# Designing a minibinder against aldoketomutase

The target is aldoketomutase from a Rhodospirillaceae bacterium.

Target sequence: MTKARITHIQLKVESMHRTADFYKSIFGFKELERRRTRDDHSTAHLTDGVIDLACTQYDDENSTEAQAHGPGFKIGHFGIEVEDVEATMARLKEYGCTIISPPGQVPVKFYFPDGGGMAEIAPIGAFKRPRTGKFKNLDKS

Starting minibinder: MLFKEWLSQFSKEEQLEILESMSSEEFAELMMQQIKEYGISVSDLTKQYYRLKEAIMGYQFNVEDYEFDFSDYSEEEKKDLYEFQREMLIELLQ

Computed backbone of the complex, before any changes:
Amino acid sequence: MTKARITHIQLKVESMHRTADFYKSIFGFKELERRRTRDDHSTAHLTDGVIDLACTQYDDENSTEAQAHGPGFKIGHFGIEVEDVEATMARLKEYGCTIISPPGQVPVKFYFPDGGGMAEIAPIGAFKRPRTGKFKNLDKS
Amino acid sequence: MLFKEWLSQFSKEEQLEILESMSSEEFAELMMQQIKEYGISVSDLTKQYYRLKEAIMGYQFNVEDYEFDFSDYSEEEKKDLYEFQREMLIELLQ
Repeated sequence: MTKARITHIQLKVESMHRTADFYKSIFGFKELERRRTRDDHSTAHLTDGVIDLACTQYDDENSTEAQAHGPGFKIGHFGIEVEDVEATMARLKEYGCTIISPPGQVPVKFYFPDGGGMAEIAPIGAFKRPRTGKFKNLDKS
Repeated sequence: MLFKEWLSQFSKEEQLEILESMSSEEFAELMMQQIKEYGISVSDLTKQYYRLKEAIMGYQFNVEDYEFDFSDYSEEEKKDLYEFQREMLIELLQ
């Protein structure tokens, strides 16, 4: 059994800028990327050196992804790094999950059965959490 | 030729050796020089980073749907971005 780790947490937030600024100013997290997914949402990716924390602002509640998280602002989903994405996808399908992402694309998003929300898997190293260098030991001077 | 485009011509083992031969600070300086010399954006460099990442991992991140926004980044934040990109590529190549 290869190990799996939660290395990504997504927050569904009202304001990407406000939430990112909060974690940067209060906890010293480093922002590593800011991007928009066309016609759906904007995300700022922060790290504490351990976790990829995504502050995601959906354009509105019509987003299928936003609806999978439910109404309002909250912790949206986890992302899990796995050693074997294909084997894990097969096990997810066998369990009754629905794979959302196209073949070959990562992160692989999936729905839990029975309307239980969504989560992601990805190969080791896919999420934005460096384990070495200056980002590993973020100081609050 | 842009550094990341040039780098893509080498094997993964050679890419790792090349990236490890410089510090993250030296890499960030190279990225800043490339922006100035070729008139490209931080977003252009980040798209190249994703193309290298996809080639190394054998997966797609669907970068064509991404619209990067670095307009509010300070010079220090841009340096952090470049250093992060080097460190992530090294981690993936190991």

All structures and binding outcomes here come from computation rather than measurement.

## Helices 4 and 5 and the loop between them

What happens when the binder's glutamate 91 goes to aspartate? The substitution is predicted to strengthen binding, and this design becomes the current lead. Glu91, in helix 5, only grazes the target's Arg129, Pro130 and Arg131, whereas Asp91 rests against Arg131 and forms a salt bridge with it. The shorter side chain probably places the same charge better.

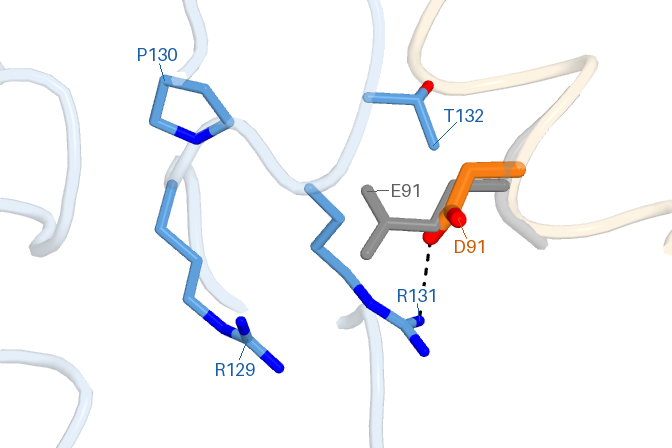
Glutamate 91 to aspartate near target Arg129 to Thr132, with the old side chain gray, the new one orange and target residues blue. Only one of the repeated predictions is pictured each time, with dashes for its possible hydrogen bonds; the text counts only contacts that most of the models share.

How about lysine 53 to alanine together with tyrosine 73 to alanine? The pair is expected to hurt badly. In the current lead, Lys53 of helix 4 hydrogen-bonds to the backbone of target Ala126, while the loop's Tyr73 hydrogen-bonds to target Glu31 and lies against it and Arg34. Alanine can do neither job, and no reliable complex emerges, though the blame cannot be divided.

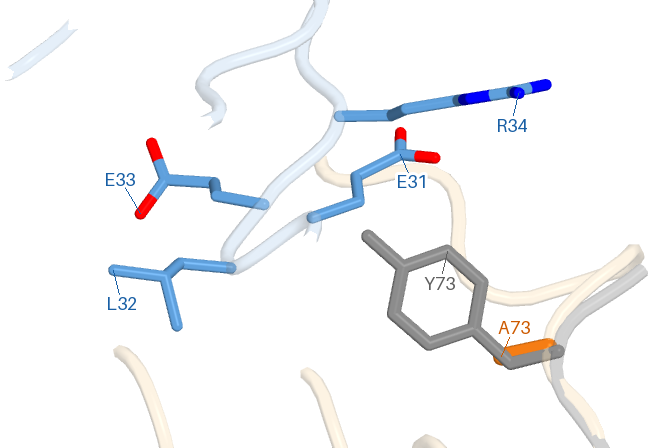
Tyrosine 73 to alanine beside target Glu31, Leu32, Glu33 and Arg34.

Can helix 5 take glutamate 83 to proline and leucine 92 to tryptophan? Together they are predicted to weaken binding. Trp92 keeps leucine's contact with target Gly125 and adds a hydrogen bond to its backbone, but Pro83 gives up the salt bridge to target Lys134, as does the binder's Asp80. Proline may also distort the helix.

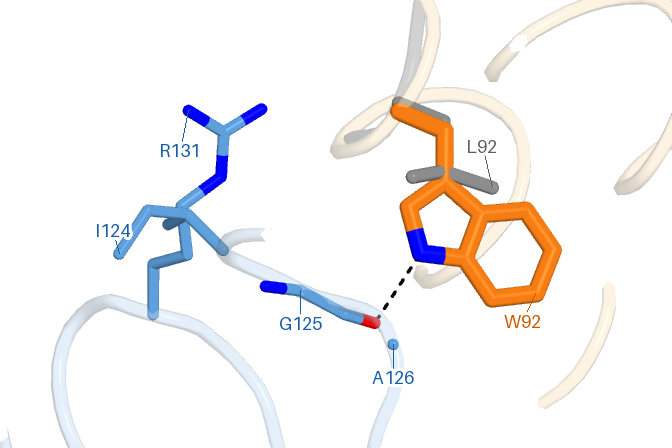
Leucine 92 to tryptophan near target Ile124, Gly125, Ala126 and Arg131.

## The binder's long loop

What does phenylalanine 68 to tyrosine do? The added hydroxyl is predicted to be deleterious. Both rings sit against the target's Glu33 and Arg35, but the binder's Asp65 loses its backbone pairing with target Arg38. Perhaps accommodating a hydroxyl with no evident partner nudges the loop.

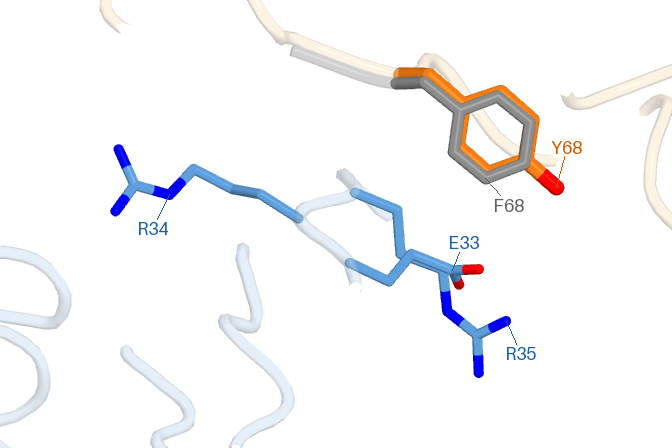
Phenylalanine 68 to tyrosine beside target Glu33, Arg34 and Arg35.

And tyrosine 59 to histidine? This is predicted to weaken binding sharply. Tyr59 covers a nonpolar patch formed by the target's Val85, Val106 and Pro123. Histidine no longer reaches Val85, and the binder's Glu64 and Asp65 lose backbone hydrogen bonds to target Arg38. The smaller, more polar ring seems a poorer anchor for the loop.

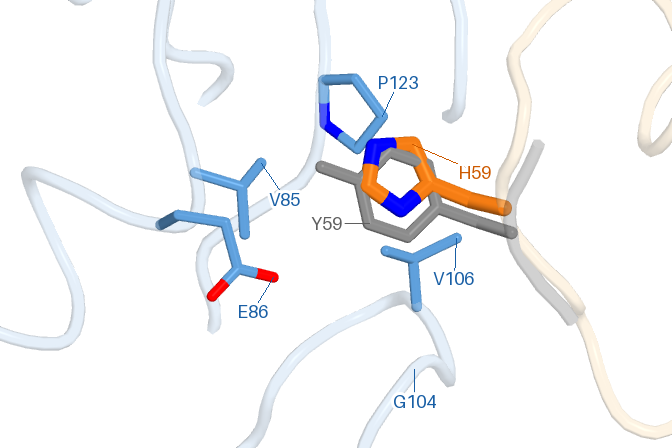
Tyrosine 59 to histidine among target Val85, Glu86, Gly104, Val106 and Pro123.

Does asparagine 62 to glutamate make a difference? It is predicted to be neutral, so the current lead stays. Both side chains touch target Gln105, and glutamate adds a hydrogen bond to it. That bond may merely replace ones that the two polar groups would make with water.

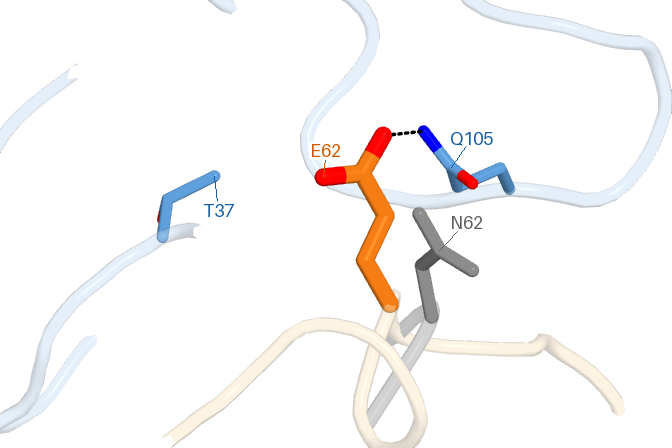
Asparagine 62 to glutamate near target Thr37 and Gln105.

## Around the target's Glu31 and Leu32

What comes of aspartate 72 to glutamate with phenylalanine 84 to glutamate? The combination is expected to hurt. Position 72 keeps its salt bridge to target Arg34. In helix 5, Phe84 nestles among the target's Leu32, Lys128, Pro130 and Phe135; glutamate retains only Pro130 and adds a hydrogen bond to the Arg131 backbone. Lost nonpolar contact is the likelier cause, though this round cannot separate the substitutions.

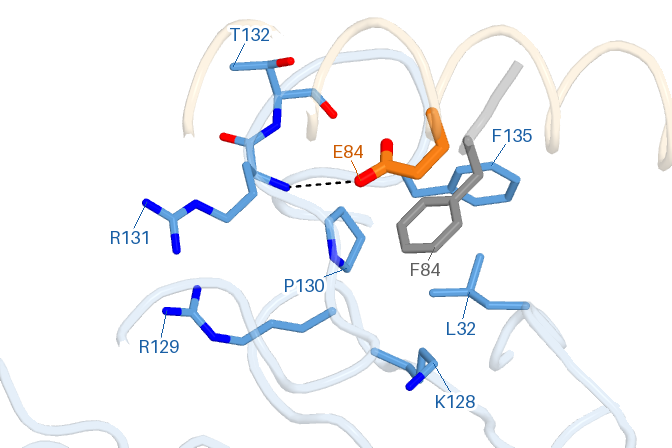
Phenylalanine 84 to glutamate amid target Leu32, Lys128 to Thr132 and Phe135.

How does tyrosine 73 to arginine fare? Binding is predicted to weaken. Arginine still touches target Glu31, but hydrogen-bonds to its backbone instead of its side chain and drops the contact with Arg34. The binder's Glu64 and Asp65 also let go of target Arg38. A positive charge near glutamate apparently cannot replace the tyrosine's fit.

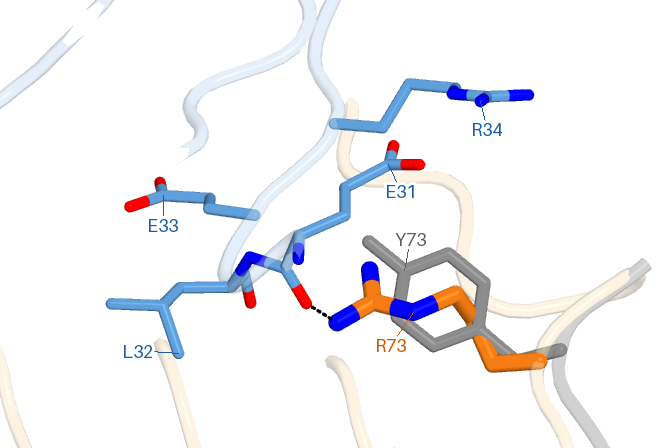
Tyrosine 73 to arginine beside target Glu31 to Arg34.

## The loop along Val106 and the arginine-rich strand

What if phenylalanine 61 goes to leucine and aspartate 65 to asparagine? The pair is predicted to be advantageous, and both enter the current lead. Leu61 keeps the contact with target Val106 but leaves Ala126. Asn65 preserves the backbone pairing with target Arg38 and trades a salt bridge for a hydrogen bond. Elsewhere, binder Tyr50 gains a hydrogen bond to target Arg35, and binder Tyr73 one to the backbone of target Arg34. The loop may settle better, but neither substitution can be credited alone.

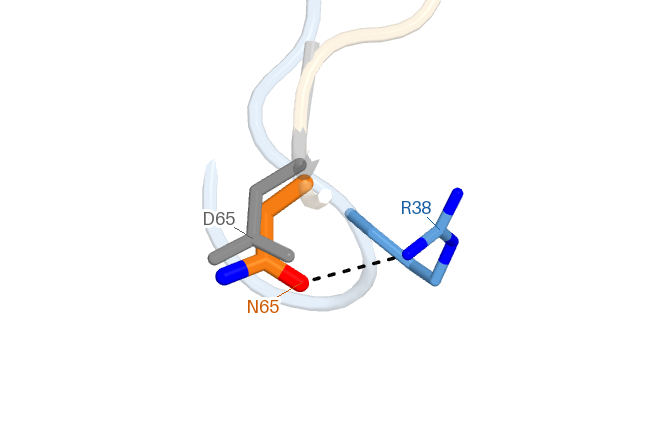
Aspartate 65 to asparagine beside target Arg38.

What about returning leucine 61 to phenylalanine while changing phenylalanine 68 to tyrosine? This is predicted to be highly damaging. Phe61 regains target Ala126 and Tyr68 touches target Glu33 as well as Arg35, yet the binder's Tyr50 and Tyr59 lose hydrogen bonds to target Arg35 and Glu86, respectively. Tyr68 was already unfavorable alone, but the contacts do not explain so large a drop.

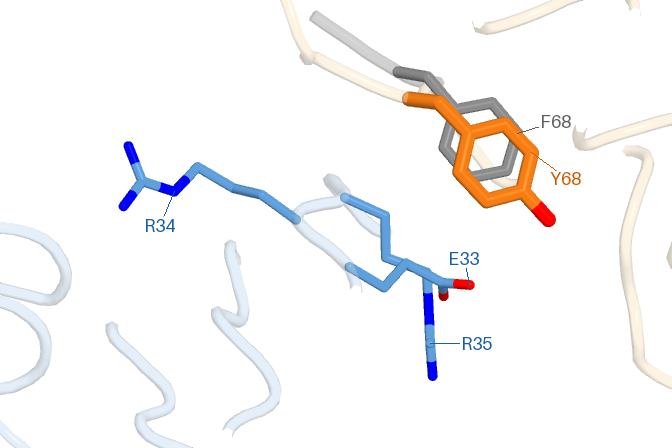
Phenylalanine 68 to tyrosine next to target Glu33, Arg34 and Arg35.

## The helices facing Gly125 to Arg131

What follows from lysine 53 to glutamate plus leucine 92 to tryptophan? The two are predicted to weaken binding greatly, leaving no dependable binding mode. Lys53 sits near the like-charged target Lys128, so reversing its charge might look attractive. However, glutamate cannot donate the hydrogen bonds that lysine can offer the target backbone, and tryptophan adds bulk where Leu92 meets target Gly125. Either could be responsible.

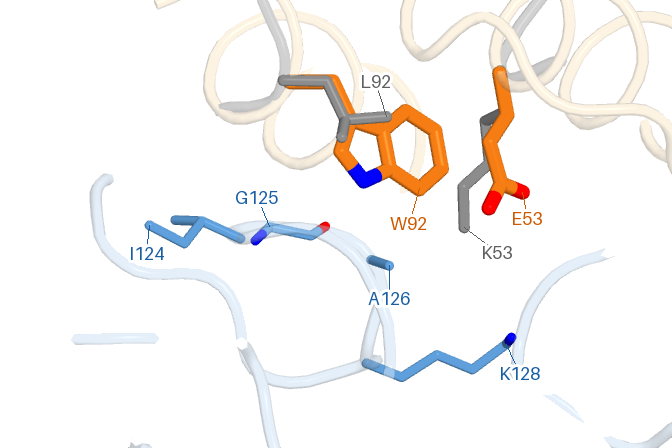
Lysine 53 to glutamate and leucine 92 to tryptophan, laid onto the earlier design's pose near target Ile124, Gly125, Ala126 and Lys128.

How does methionine 88 to aspartate turn out? It is expected to help, and it joins the current lead. Met88 lies against the target's Lys128 and Pro130, while Asp88 merely brushes Gly125. In helix 4, however, Tyr49 now hydrogen-bonds to target Lys128, and Lys53 to the backbone of target Gly125 and Ala126. Removing bulk may let that helix seat better, and an acid plausibly suits this basic region even without a salt bridge.

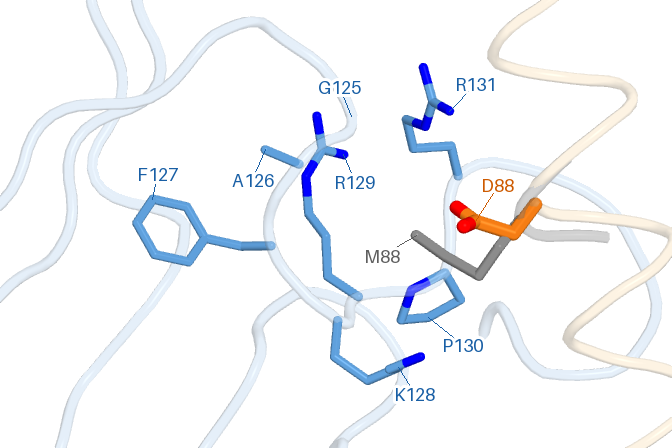
Methionine 88 to aspartate near target Gly125 to Arg131.

## Side chain and backbone contacts in the loop

What is the effect of tyrosine 73 to phenylalanine? Removing the hydroxyl is predicted to be strongly deleterious. Tyr73 hydrogen-bonds to target Glu31 and the Arg34 backbone. Without those bonds the modelled binder shifts, the ring ends up against target Arg131 and Gly133, and the binder's Tyr49 and Tyr50 release target Lys128. With the arginine result, this suggests the site needs both ring and hydroxyl.

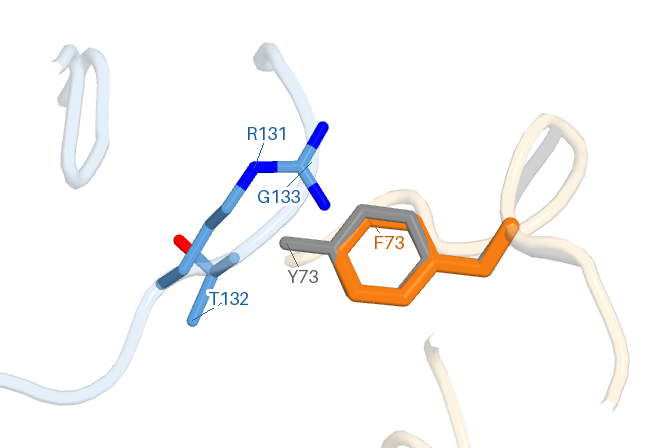
Tyrosine 73 to phenylalanine near target Arg131, Thr132 and Gly133, with the old binder laid onto the new pose.

Does glutamine 60 to asparagine matter? It is predicted to be tolerated without gain, and is not kept. Either residue pairs its backbone with those of the target's Gly104 and Val106, which probably explains why side chain length matters little. Asparagine also touches target Gln105, while binder Leu61 slips off Val106.

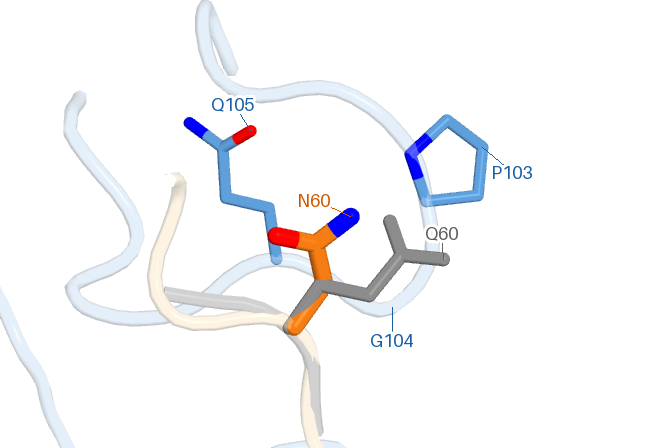
Glutamine 60 to asparagine beside target Pro103, Gly104 and Gln105.

## The surface from Leu32 to Thr37

What do phenylalanine 68 to methionine and leucine 81 to methionine bring? They are expected to hurt considerably. Phe68 and helix 5's Leu81 both press on target Glu33. Met68 holds only target Arg35, and Met81 just skims Leu32. Flexible chains may cover this strand less well than a ring and a branched side chain do.

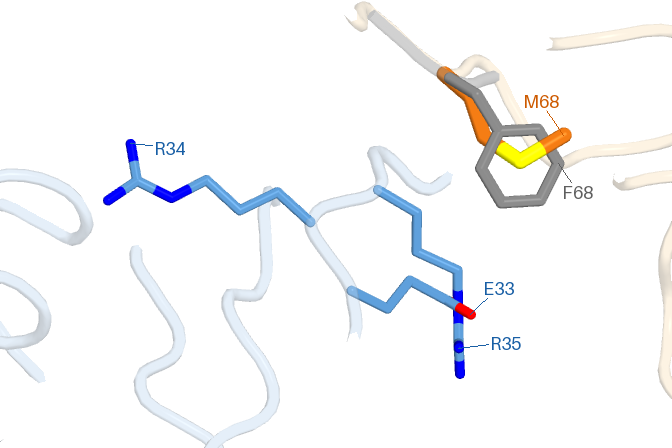
Phenylalanine 68 to methionine beside target Glu33, Arg34 and Arg35.

And glutamate 64 to methionine with phenylalanine 84 to leucine? A large loss of binding strength is predicted. Met64 lacks the backbone hydrogen bond that Glu64 makes to target Arg38. Leu84 still meets the target's Leu32, Pro130 and Phe135 but misses Lys128 and Arg129, and the binder's Tyr49 and Tyr50 lose their bonds to Lys128. Leucine may underfill the pocket, although position 64 could share the blame.

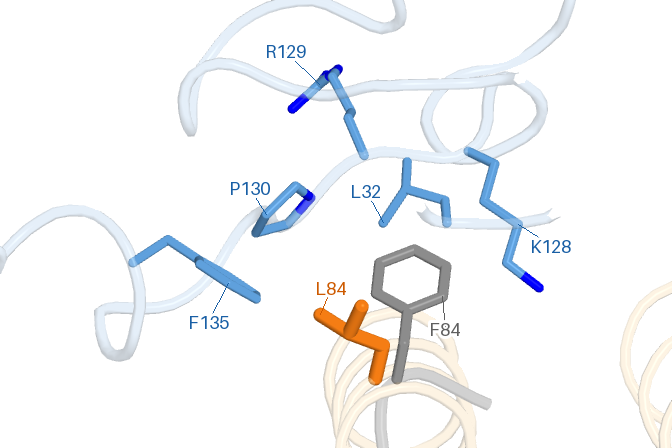
Phenylalanine 84 to leucine among target Leu32, Lys128, Arg129, Pro130 and Phe135.

What happens with phenylalanine 68 to glutamine and phenylalanine 84 to glutamate? The pair is predicted to be severely damaging, and the binder has no convincing placement. The rings that covered target Glu33 and Arg35 and filled the pocket by Leu32 and Phe135 both become polar chains, presumably removing too much nonpolar contact.

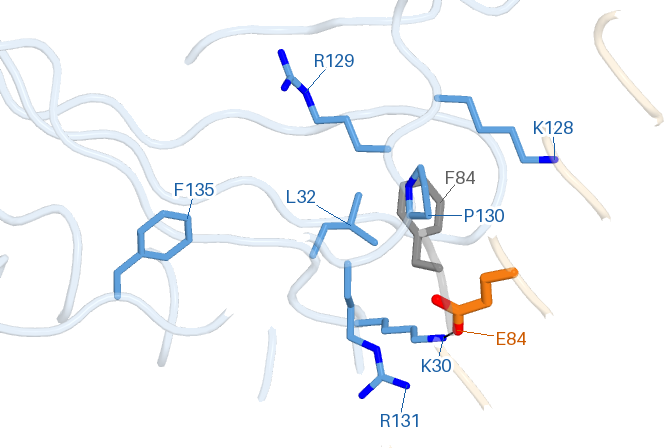
Phenylalanine 84 to glutamate near target Lys30, Leu32, Lys128 to Arg131 and Phe135.

How do tyrosine 66 to asparagine and phenylalanine 68 to tyrosine perform together? They are predicted to weaken binding. Asn66 stays against target Arg35 and adds a hydrogen bond to Thr37, and Tyr68 keeps phenylalanine's partners. Between them, though, binder Glu67 loses its salt bridge to target Arg36 and its packing against Arg38. The outcome resembles that of Tyr68 alone, so Asn66's effect is unclear.

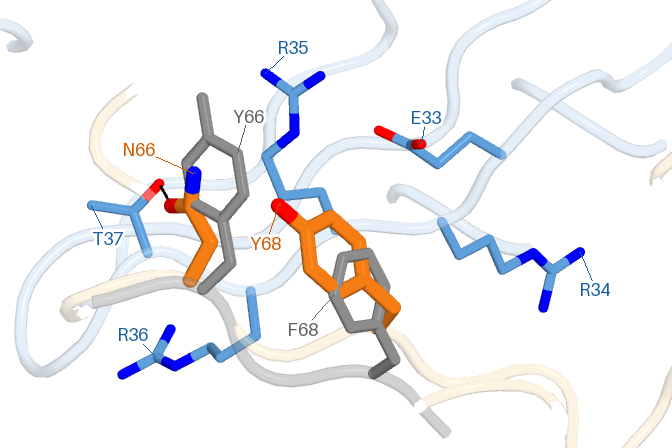
Tyrosine 66 to asparagine and phenylalanine 68 to tyrosine along target Glu33 to Thr37.

## What the target wants from a binder

The best design carries Leu61, Asn65, Asp88 and Asp91, and is predicted to bind far better than the starting one.

Final sequence: MLFKEWLSQFSKEEQLEILESMSSEEFAELMMQQIKEYGISVSDLTKQYYRLKEAIMGYQLNVENYEFDFSDYSEEEKKDLYEFQREDLIDLLQ

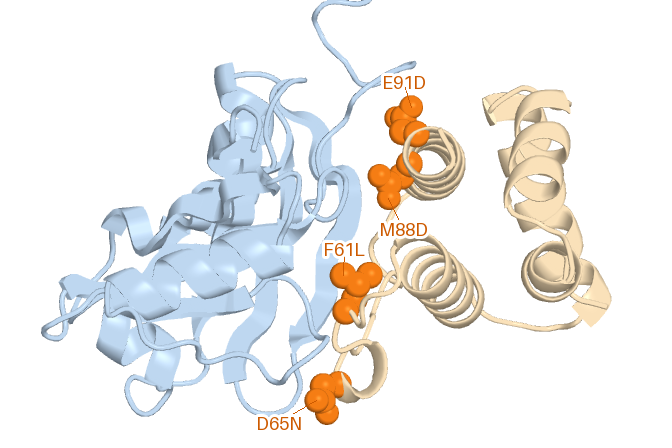
The whole final complex, with the target pale blue, the binder pale orange and side chains that differ from the start as orange spheres.

The predictions favor aromatic anchors on the binder: Tyr59 over the target's Val85, Val106 and Pro123, Phe68 against Glu33 and Arg35, and Tyr73 bonded to Glu31 and Arg34. Phe84 appears to belong with them, in the pocket by target Leu32, Pro130 and Phe135, though it was never changed alone.

Around these anchors, they favor aspartates at binder positions 88 and 91, near the target's basic loop, and Leu61 together with Asn65. The models also support keeping the binder loop's backbone paired with target Gly104, Val106, Arg36 and Arg38, binder Tyr49, Tyr50 and Lys53 facing target Gly125 to Lys128, and binder Asp80 and Glu83 by target Lys134. Binder positions 60 and 62 accept the polar alternatives tried.

They argue against smaller or more polar replacements for the anchors, a hydroxyl added at 68 or removed at 73, and, less certainly, proline at 83, tryptophan at 92 or the loss of Lys53.